Target, a ClpX-type ZB domain-containing protein from Bacillota: MVCSCCGTKKGFLEIFYSVEGSREIKLCSDCQEVVEKLDRDVLGGEKELYDLHMIQLQKRAKNPSEAFLSWKTAHFPVE

Starting nanobody, with residues numbered sequentially along the chain: QVQLQESGGGLVQAGGSLRLSCAASGNSRALYIMGWYRQAPGKEREFVAAIAITGVTDYADSVKGRFTISRDNAKNTVYLQMNSLKPEDTAVYYCASGGIDYWGQGTQVTVSS

Predicted structure:
Amino acid sequence: MVCSCCGTKKGFLEIFYSVEGSREIKLCSDCQEVVEKLDRDVLGGEKELYDLHMIQLQKRAKNPSEAFLSWKTAHFPVE
Amino acid sequence: QVQLQESGGGLVQAGGSLRLSCAASGNSRALYIMGWYRQAPGKEREFVAAIAITGVTDYADSVKGRFTISRDNAKNTVYLQMNSLKPEDTAVYYCASGGIDYWGQGTQVTVSS
């Protein structure tokens, strides 16, 4: 199975995580951790942490799927 | 729709400096985070630096202290000041925006020993 964010192919025994609002997107544990941090930043109103974690997500997104990119834009607001 | 145009690449001796520019146009939402990646022959593209519209930055460990990313929000232009260049910095440098949704065509940086 391939991570929808980083594009890394993982063995079929590795755990992949779904995201809110999409059944197509599967994330490896490392990419899911950054998404969880972003979700918490939004809930807490932590603008500087949000920017830092969004940059970290960008660093991980080496070969993202189109579904992931569309979901990211809709799920994580800018401004 | 985002257009990215890199400039400033070239040949430089080790220890030298270069300043890359990336002029961007398009959807302001896609310009929120802009950054630089690089790819050497036979290697995967790697993260170099990124900057948010708010000024928050991050760098790859291999370039910290030598490279500085900055942006001019009025011009939608991002800069990468590269100091103390090493032969291992030789690569094609790509500008990226919207996280990694849009990419420029790249500019070659060659550092000779």

The site is a mostly helical surface toward the target's C-terminus. Target D51 hydrogen-bonds to binder Y32 and T54, target I55 lies against binder I33 and A50, and target K59 forms a salt bridge with binder D58. CDR3 sits by target Q58 and L69, while CDR1 reaches target V78. All structures and binding changes here are computed, not measured.

The first trial is I100F, and the variant's engagement with the target likely remains steady. In CDR3, isoleucine rests against target A61, P64 and L69, whereas phenylalanine meets Q58 and A61. The aromatic ring seems to trade one patch for another, so the starting design remains the running best.

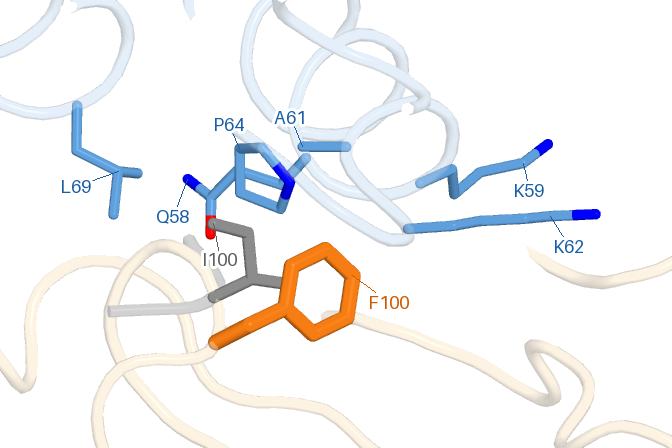
I100F near target Q58, A61, P64 and L69, with the old side chain gray, the new one orange and target residues blue. Dashes in these pictures mark polar contacts in a single prediction; the text follows the consensus of the predictions, so the two can differ.

Relative to the running best, R29S seems to leave complex formation unaffected. The CDR1 arginine leans on target V78, while serine only grazes V78 and E79. That contact appears dispensable, but nothing is gained and the arginine stays.

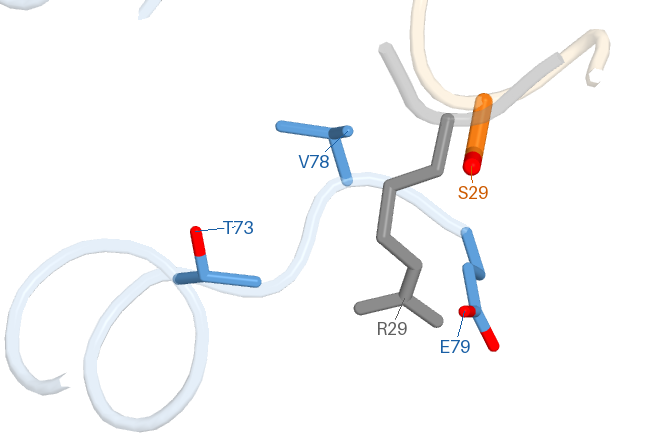
R29S beside target V78 and E79.

With G99S, the binder is predicted to bind about equally well. This CDR3 glycine makes a backbone hydrogen bond to target Q58. Serine lacks that bond and merely brushes Q58, L69 and K72, while binder I100 loses touch with target L69. The contacts don't explain why these losses cost so little, and the mutation is left out.

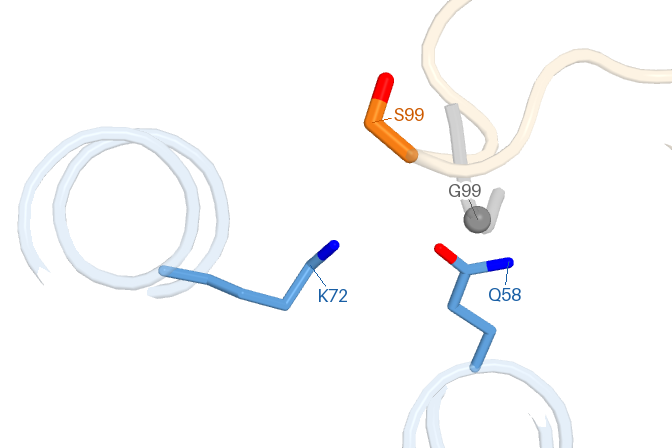
G99S with target Q58 and K72.

Adding I100P should make binding tighter, according to the prediction. Proline gives up isoleucine's contacts with target A61, P64 and L69 and settles against Q58. Since it touches less of the target, the benefit may come from its ring restricting the backbone and holding CDR3 in a useful shape. This becomes the running best.

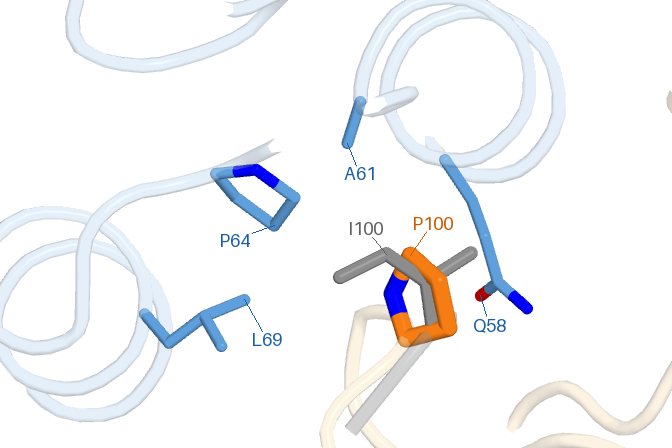
I100P with target Q58, A61, P64 and L69.

Given A50L, the model expects essentially unaltered binding. Alanine in CDR2 sits against target I55, and leucine keeps that contact while extending to Q58. There seems to be room for a larger hydrophobic group but no reward for it, so alanine is retained.

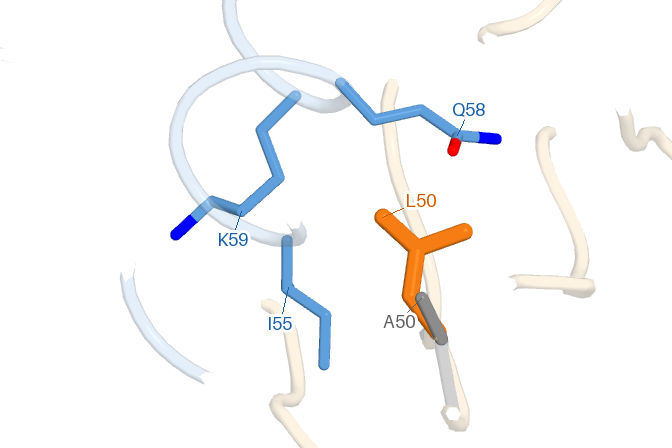
A50L facing target I55 and Q58.

The likely effect of I33V+I51V is that binding gets neither stronger nor weaker. In CDR1, V33 keeps the isoleucine's contacts with target M54 and I55 and adds Q58. In CDR2, either residue at 51 only skims target I55. Binder Y32 also picks up target Y50, and binder G99 gains a backbone hydrogen bond to Q58. These shifts bring no net advantage, and neither mutation is kept.

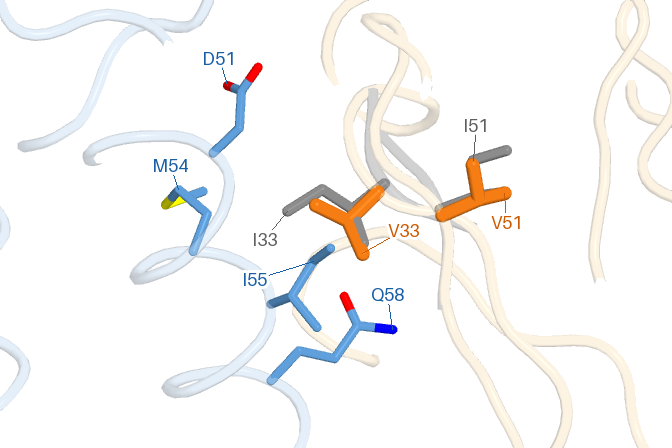
I33V+I51V near target M54, I55 and Q58.

The P100G variant's engagement with the target likely fades sharply. Proline rests on target Q58, but with glycine the model cannot place the binder reliably, so there are no new contacts to interpret. Glycine removes the side chain and frees the backbone, and the result fits the idea that this loop benefits from restraint. Proline stays.

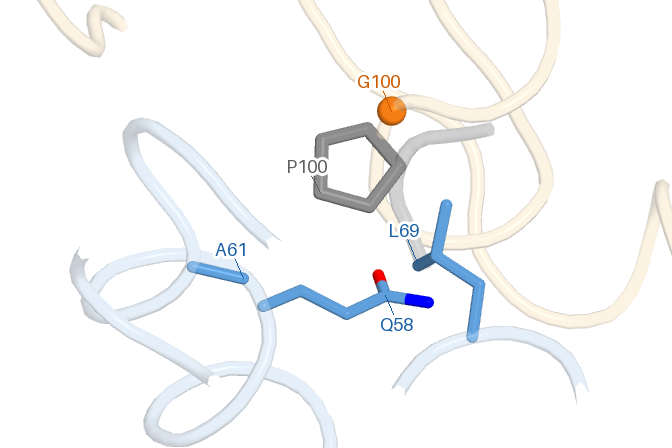
P100G by target Q58, A61 and L69.

Relative to the running best, R29Y+A50P seems to disfavor complex formation. The original residues touch target V78 and I55 respectively, and the variant has no dependable binding geometry. Proline could disturb the strand leading into CDR2, or tyrosine could fit poorly by the target's tail. The trial cannot separate them, and both are dropped.

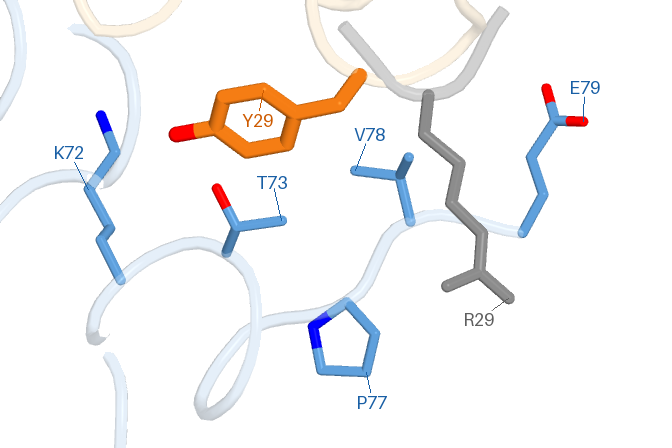
R29Y near target V78 and E79.

With G99N, the binder is predicted to bind better. In the running best, glycine only brushes target Q58, A61, L69 and K72. Asparagine lies against L69 and hydrogen-bonds to its backbone, bonds to K72 and T73, and also engages K72 through its own backbone. An amide can both donate and accept hydrogen bonds, and it reaches farther than serine, which probably suits this polar spot. Binder R29 loses its contact with target V78, and binder Y37 its bond to the Q58 backbone, yet G99N joins I100P in the running best.

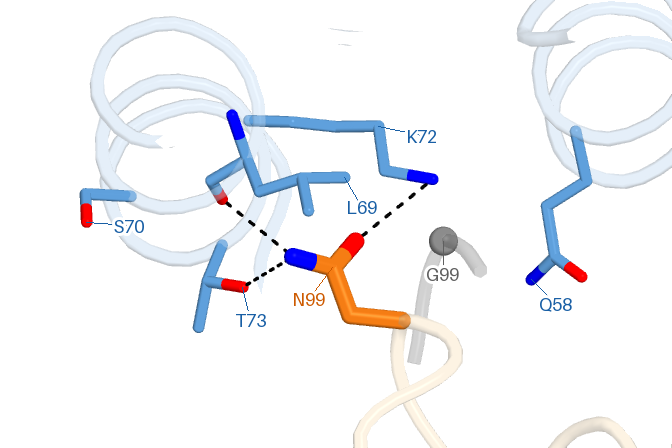
G99N among target L69, K72 and T73.

Adding A50M+P100I is expected to make binding much weaker. Methionine keeps target I55 and reaches Q58, as leucine did. Proline now touches Q58 only lightly, and isoleucine finds no lasting contact at all. Binder R29 regains target V78, but binder N99 loses its backbone-mediated bonds with L69 and K72, and binder Y59 loses its backbone bond to target K59. A shifted CDR3 is a plausible cause, though methionine may contribute. The pair is discarded.

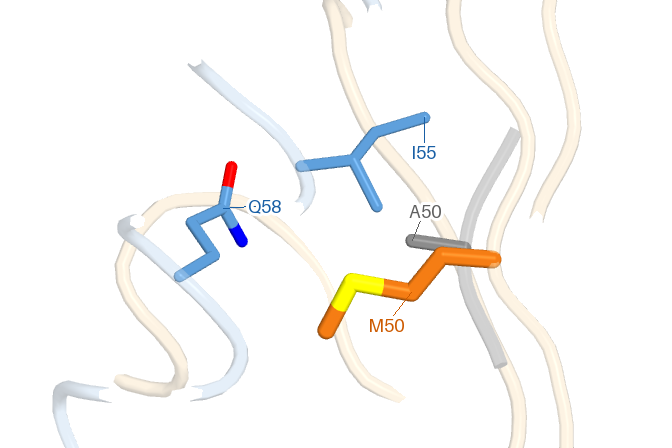
A50M beside target I55 and Q58.

Given T57P+P100G, the model expects greatly diminished binding. Position 57 in CDR2 skims target L52 and I55 before and after, and position 100 likewise skims Q58. Elsewhere, binder I33, T54 and D58 gain packing against target Q58, D51 and L52 respectively, but the same N99 and Y59 hydrogen bonds disappear as in the previous trial. P100G was already damaging alone, making it the likelier culprit without clearing T57P. Neither is carried forward.

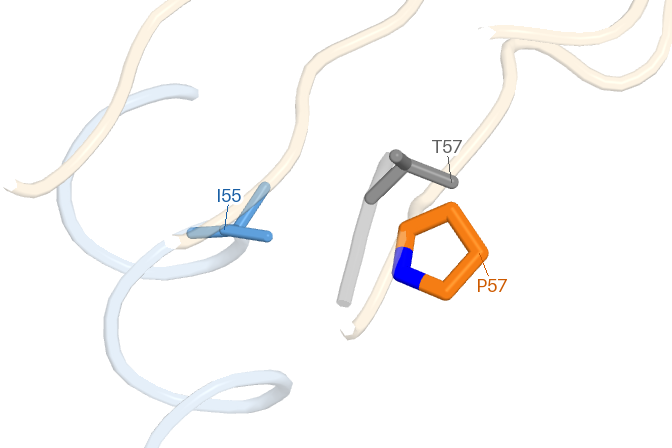
T57P next to target I55.

The likely effect of V56I is that binding gets weaker. This CDR2 valine nestles against target E48, D51 and L52, while isoleucine keeps only D51 and L52. Binder N99 also shifts its packing from target L69 to K72. The fit may be snug enough that one more carbon nudges the whole binder, so valine stays.

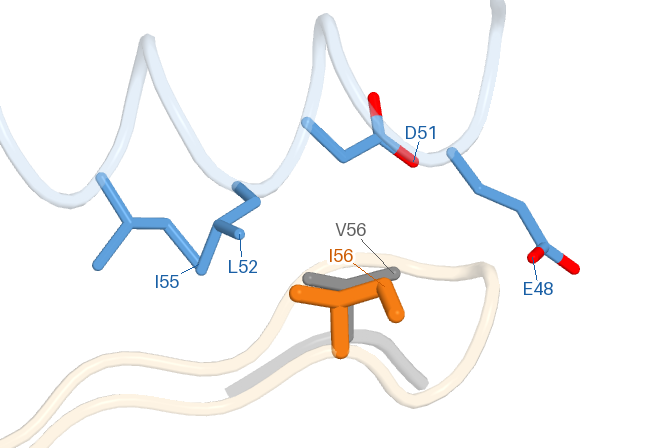
V56I against target E48, D51 and L52.

The V56K variant's engagement with the target likely fades a great deal. Valine's contacts with target E48, D51 and L52 give way to a complex too uncertain to read. Lysine looks attractive beside acidic residues, but together with V56I the result suggests that compact shape matters more here than complementary charge. It is not kept.

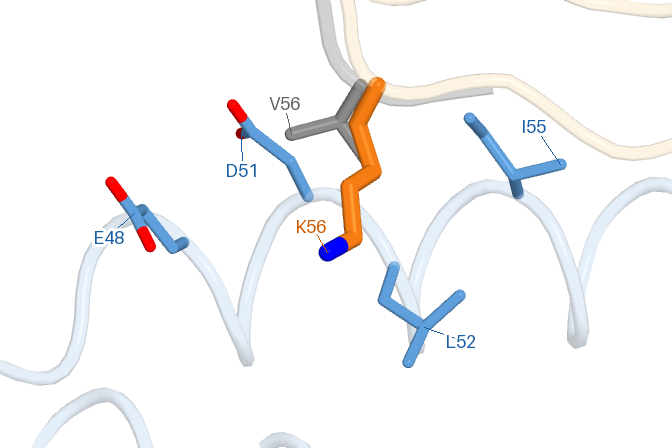
V56K with target E48, D51 and L52.

Relative to the running best, N99Y seems to disfavor complex formation. Tyrosine lies against target M54, K72, T73 and V78, retains the backbone bond to K72, and hydrogen-bonds to the backbone of F76 and V78. It gives up asparagine's hold on L69 and its side-chain bonds to K72 and T73. Those particular interactions appear to be worth more than broader coverage, and N99 remains.

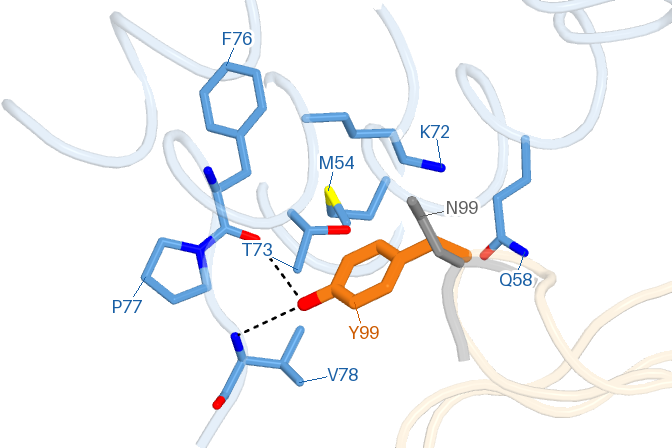
N99Y with target M54, K72, T73, F76 and V78.

With R29K+T57S, the binder is predicted to bind better. Arginine by now only grazes target V78 and E79, whereas lysine settles against E79. A positive side chain suits that acidic chain end, although no salt bridge appears. Serine at 57 skims target L52 and I55 just as threonine does. The visible change is at 29, but neither mutation is tested alone, so the credit goes to the pair. Both enter the running best.

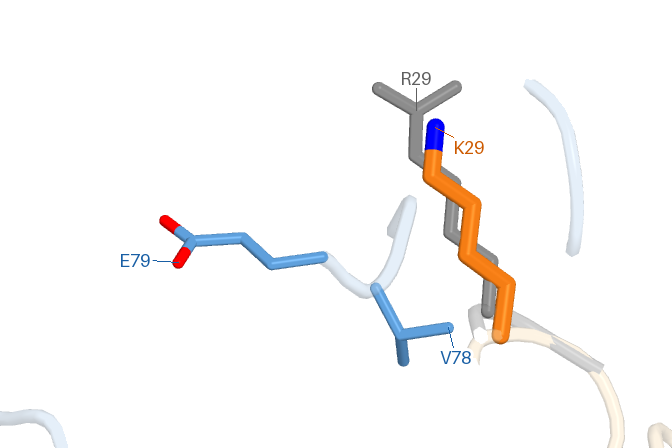
R29K beside target V78 and E79.

Adding A50R is expected to make binding much weaker. Alanine sits against target I55, and with arginine no trustworthy arrangement emerges. Because leucine was tolerated earlier, size alone is an incomplete explanation. A long, charged group probably fares badly against hydrophobic I55, with positive K59 nearby. Alanine stays.

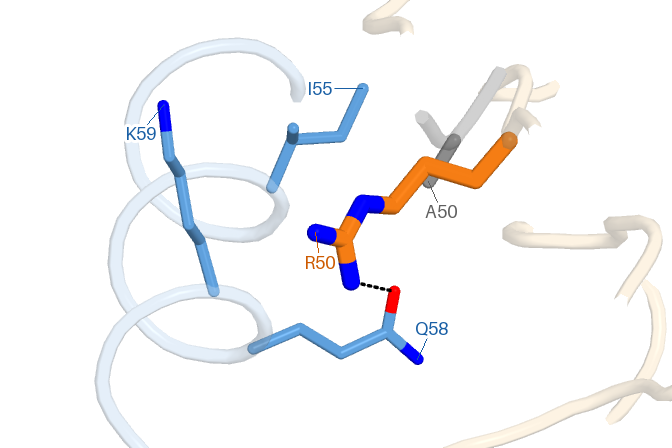
A50R facing target I55, Q58 and K59.

Given I53R, the model expects about the same binding. Neither residue at this CDR2 position holds a consistent contact with the target, which probably explains why such a big chemical change matters so little. The running best is unchanged.

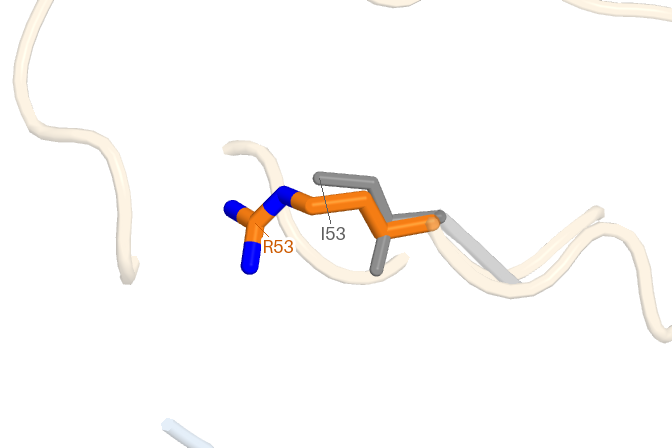
I53R, with no target residue close enough to be drawn.

The likely effect of S57A is that binding gets neither stronger nor weaker. Alanine, like serine, only brushes target L52 and I55. The hydroxyl seems unnecessary, but removing it brings no benefit, so serine is retained.

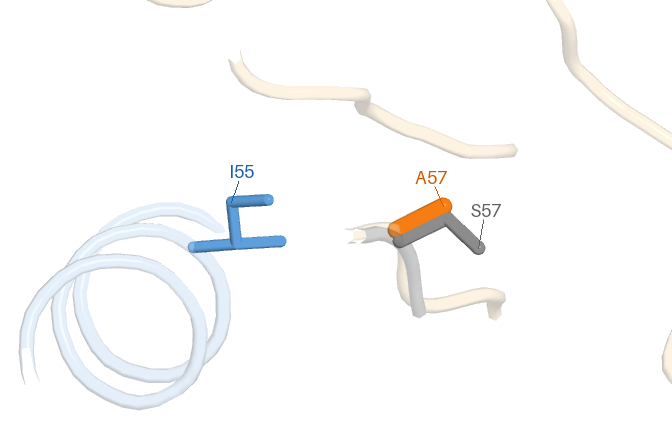
S57A next to target I55.

The best design overall carries R29K+T57S+G99N+I100P. It is predicted to bind far better than the start, with moderate confidence in the modelled interface.

Final sequence: QVQLQESGGGLVQAGGSLRLSCAASGNSKALYIMGWYRQAPGKEREFVAAIAITGVSDYADSVKGRFTISRDNAKNTVYLQMNSLKPEDTAVYYCASGNPDYWGQGTQVTVSS

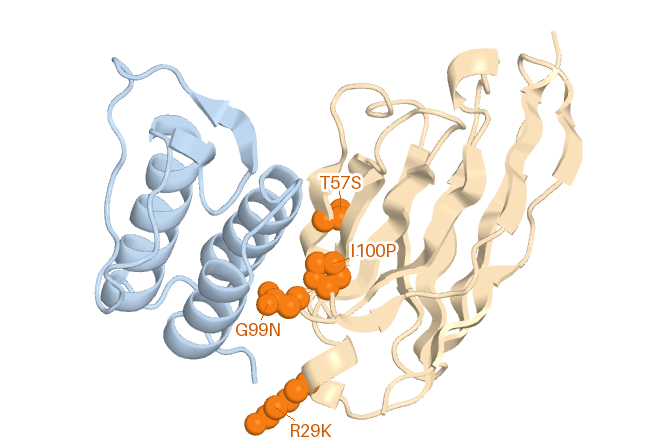
The whole final complex, with the target pale blue, the binder pale orange and the side chains that differ from the start as orange spheres.

The predictions favor a binder whose CDR3 places a compact amide at 99, hydrogen-bonding with target L69, K72 and T73, followed by proline at 100 beside target Q58. Along the target's 47–59 helix, they favor valine at binder 56 against E48, D51 and L52, and an uncharged, nonpolar residue at binder 50 against I55, where alanine is enough. Lysine at binder 29 near target E79 is favored together with serine at 57, where alanine serves equally well.

The final model also relies on polar contacts from positions that were never varied. Binder Y32 hydrogen-bonds to target K47 and D51, binder T54 to D51, and binder Y37 to Q58. Binder D58 and D61 form salt bridges with target K59, although the like charge of binder K64 sits close by.

The predictions argue against glycine at 100, tyrosine in place of N99, isoleucine or lysine at 56, and arginine at 50. On this surface, extra bulk or a seemingly matching charge appears less useful than well-placed hydrogen bonds and a restrained loop.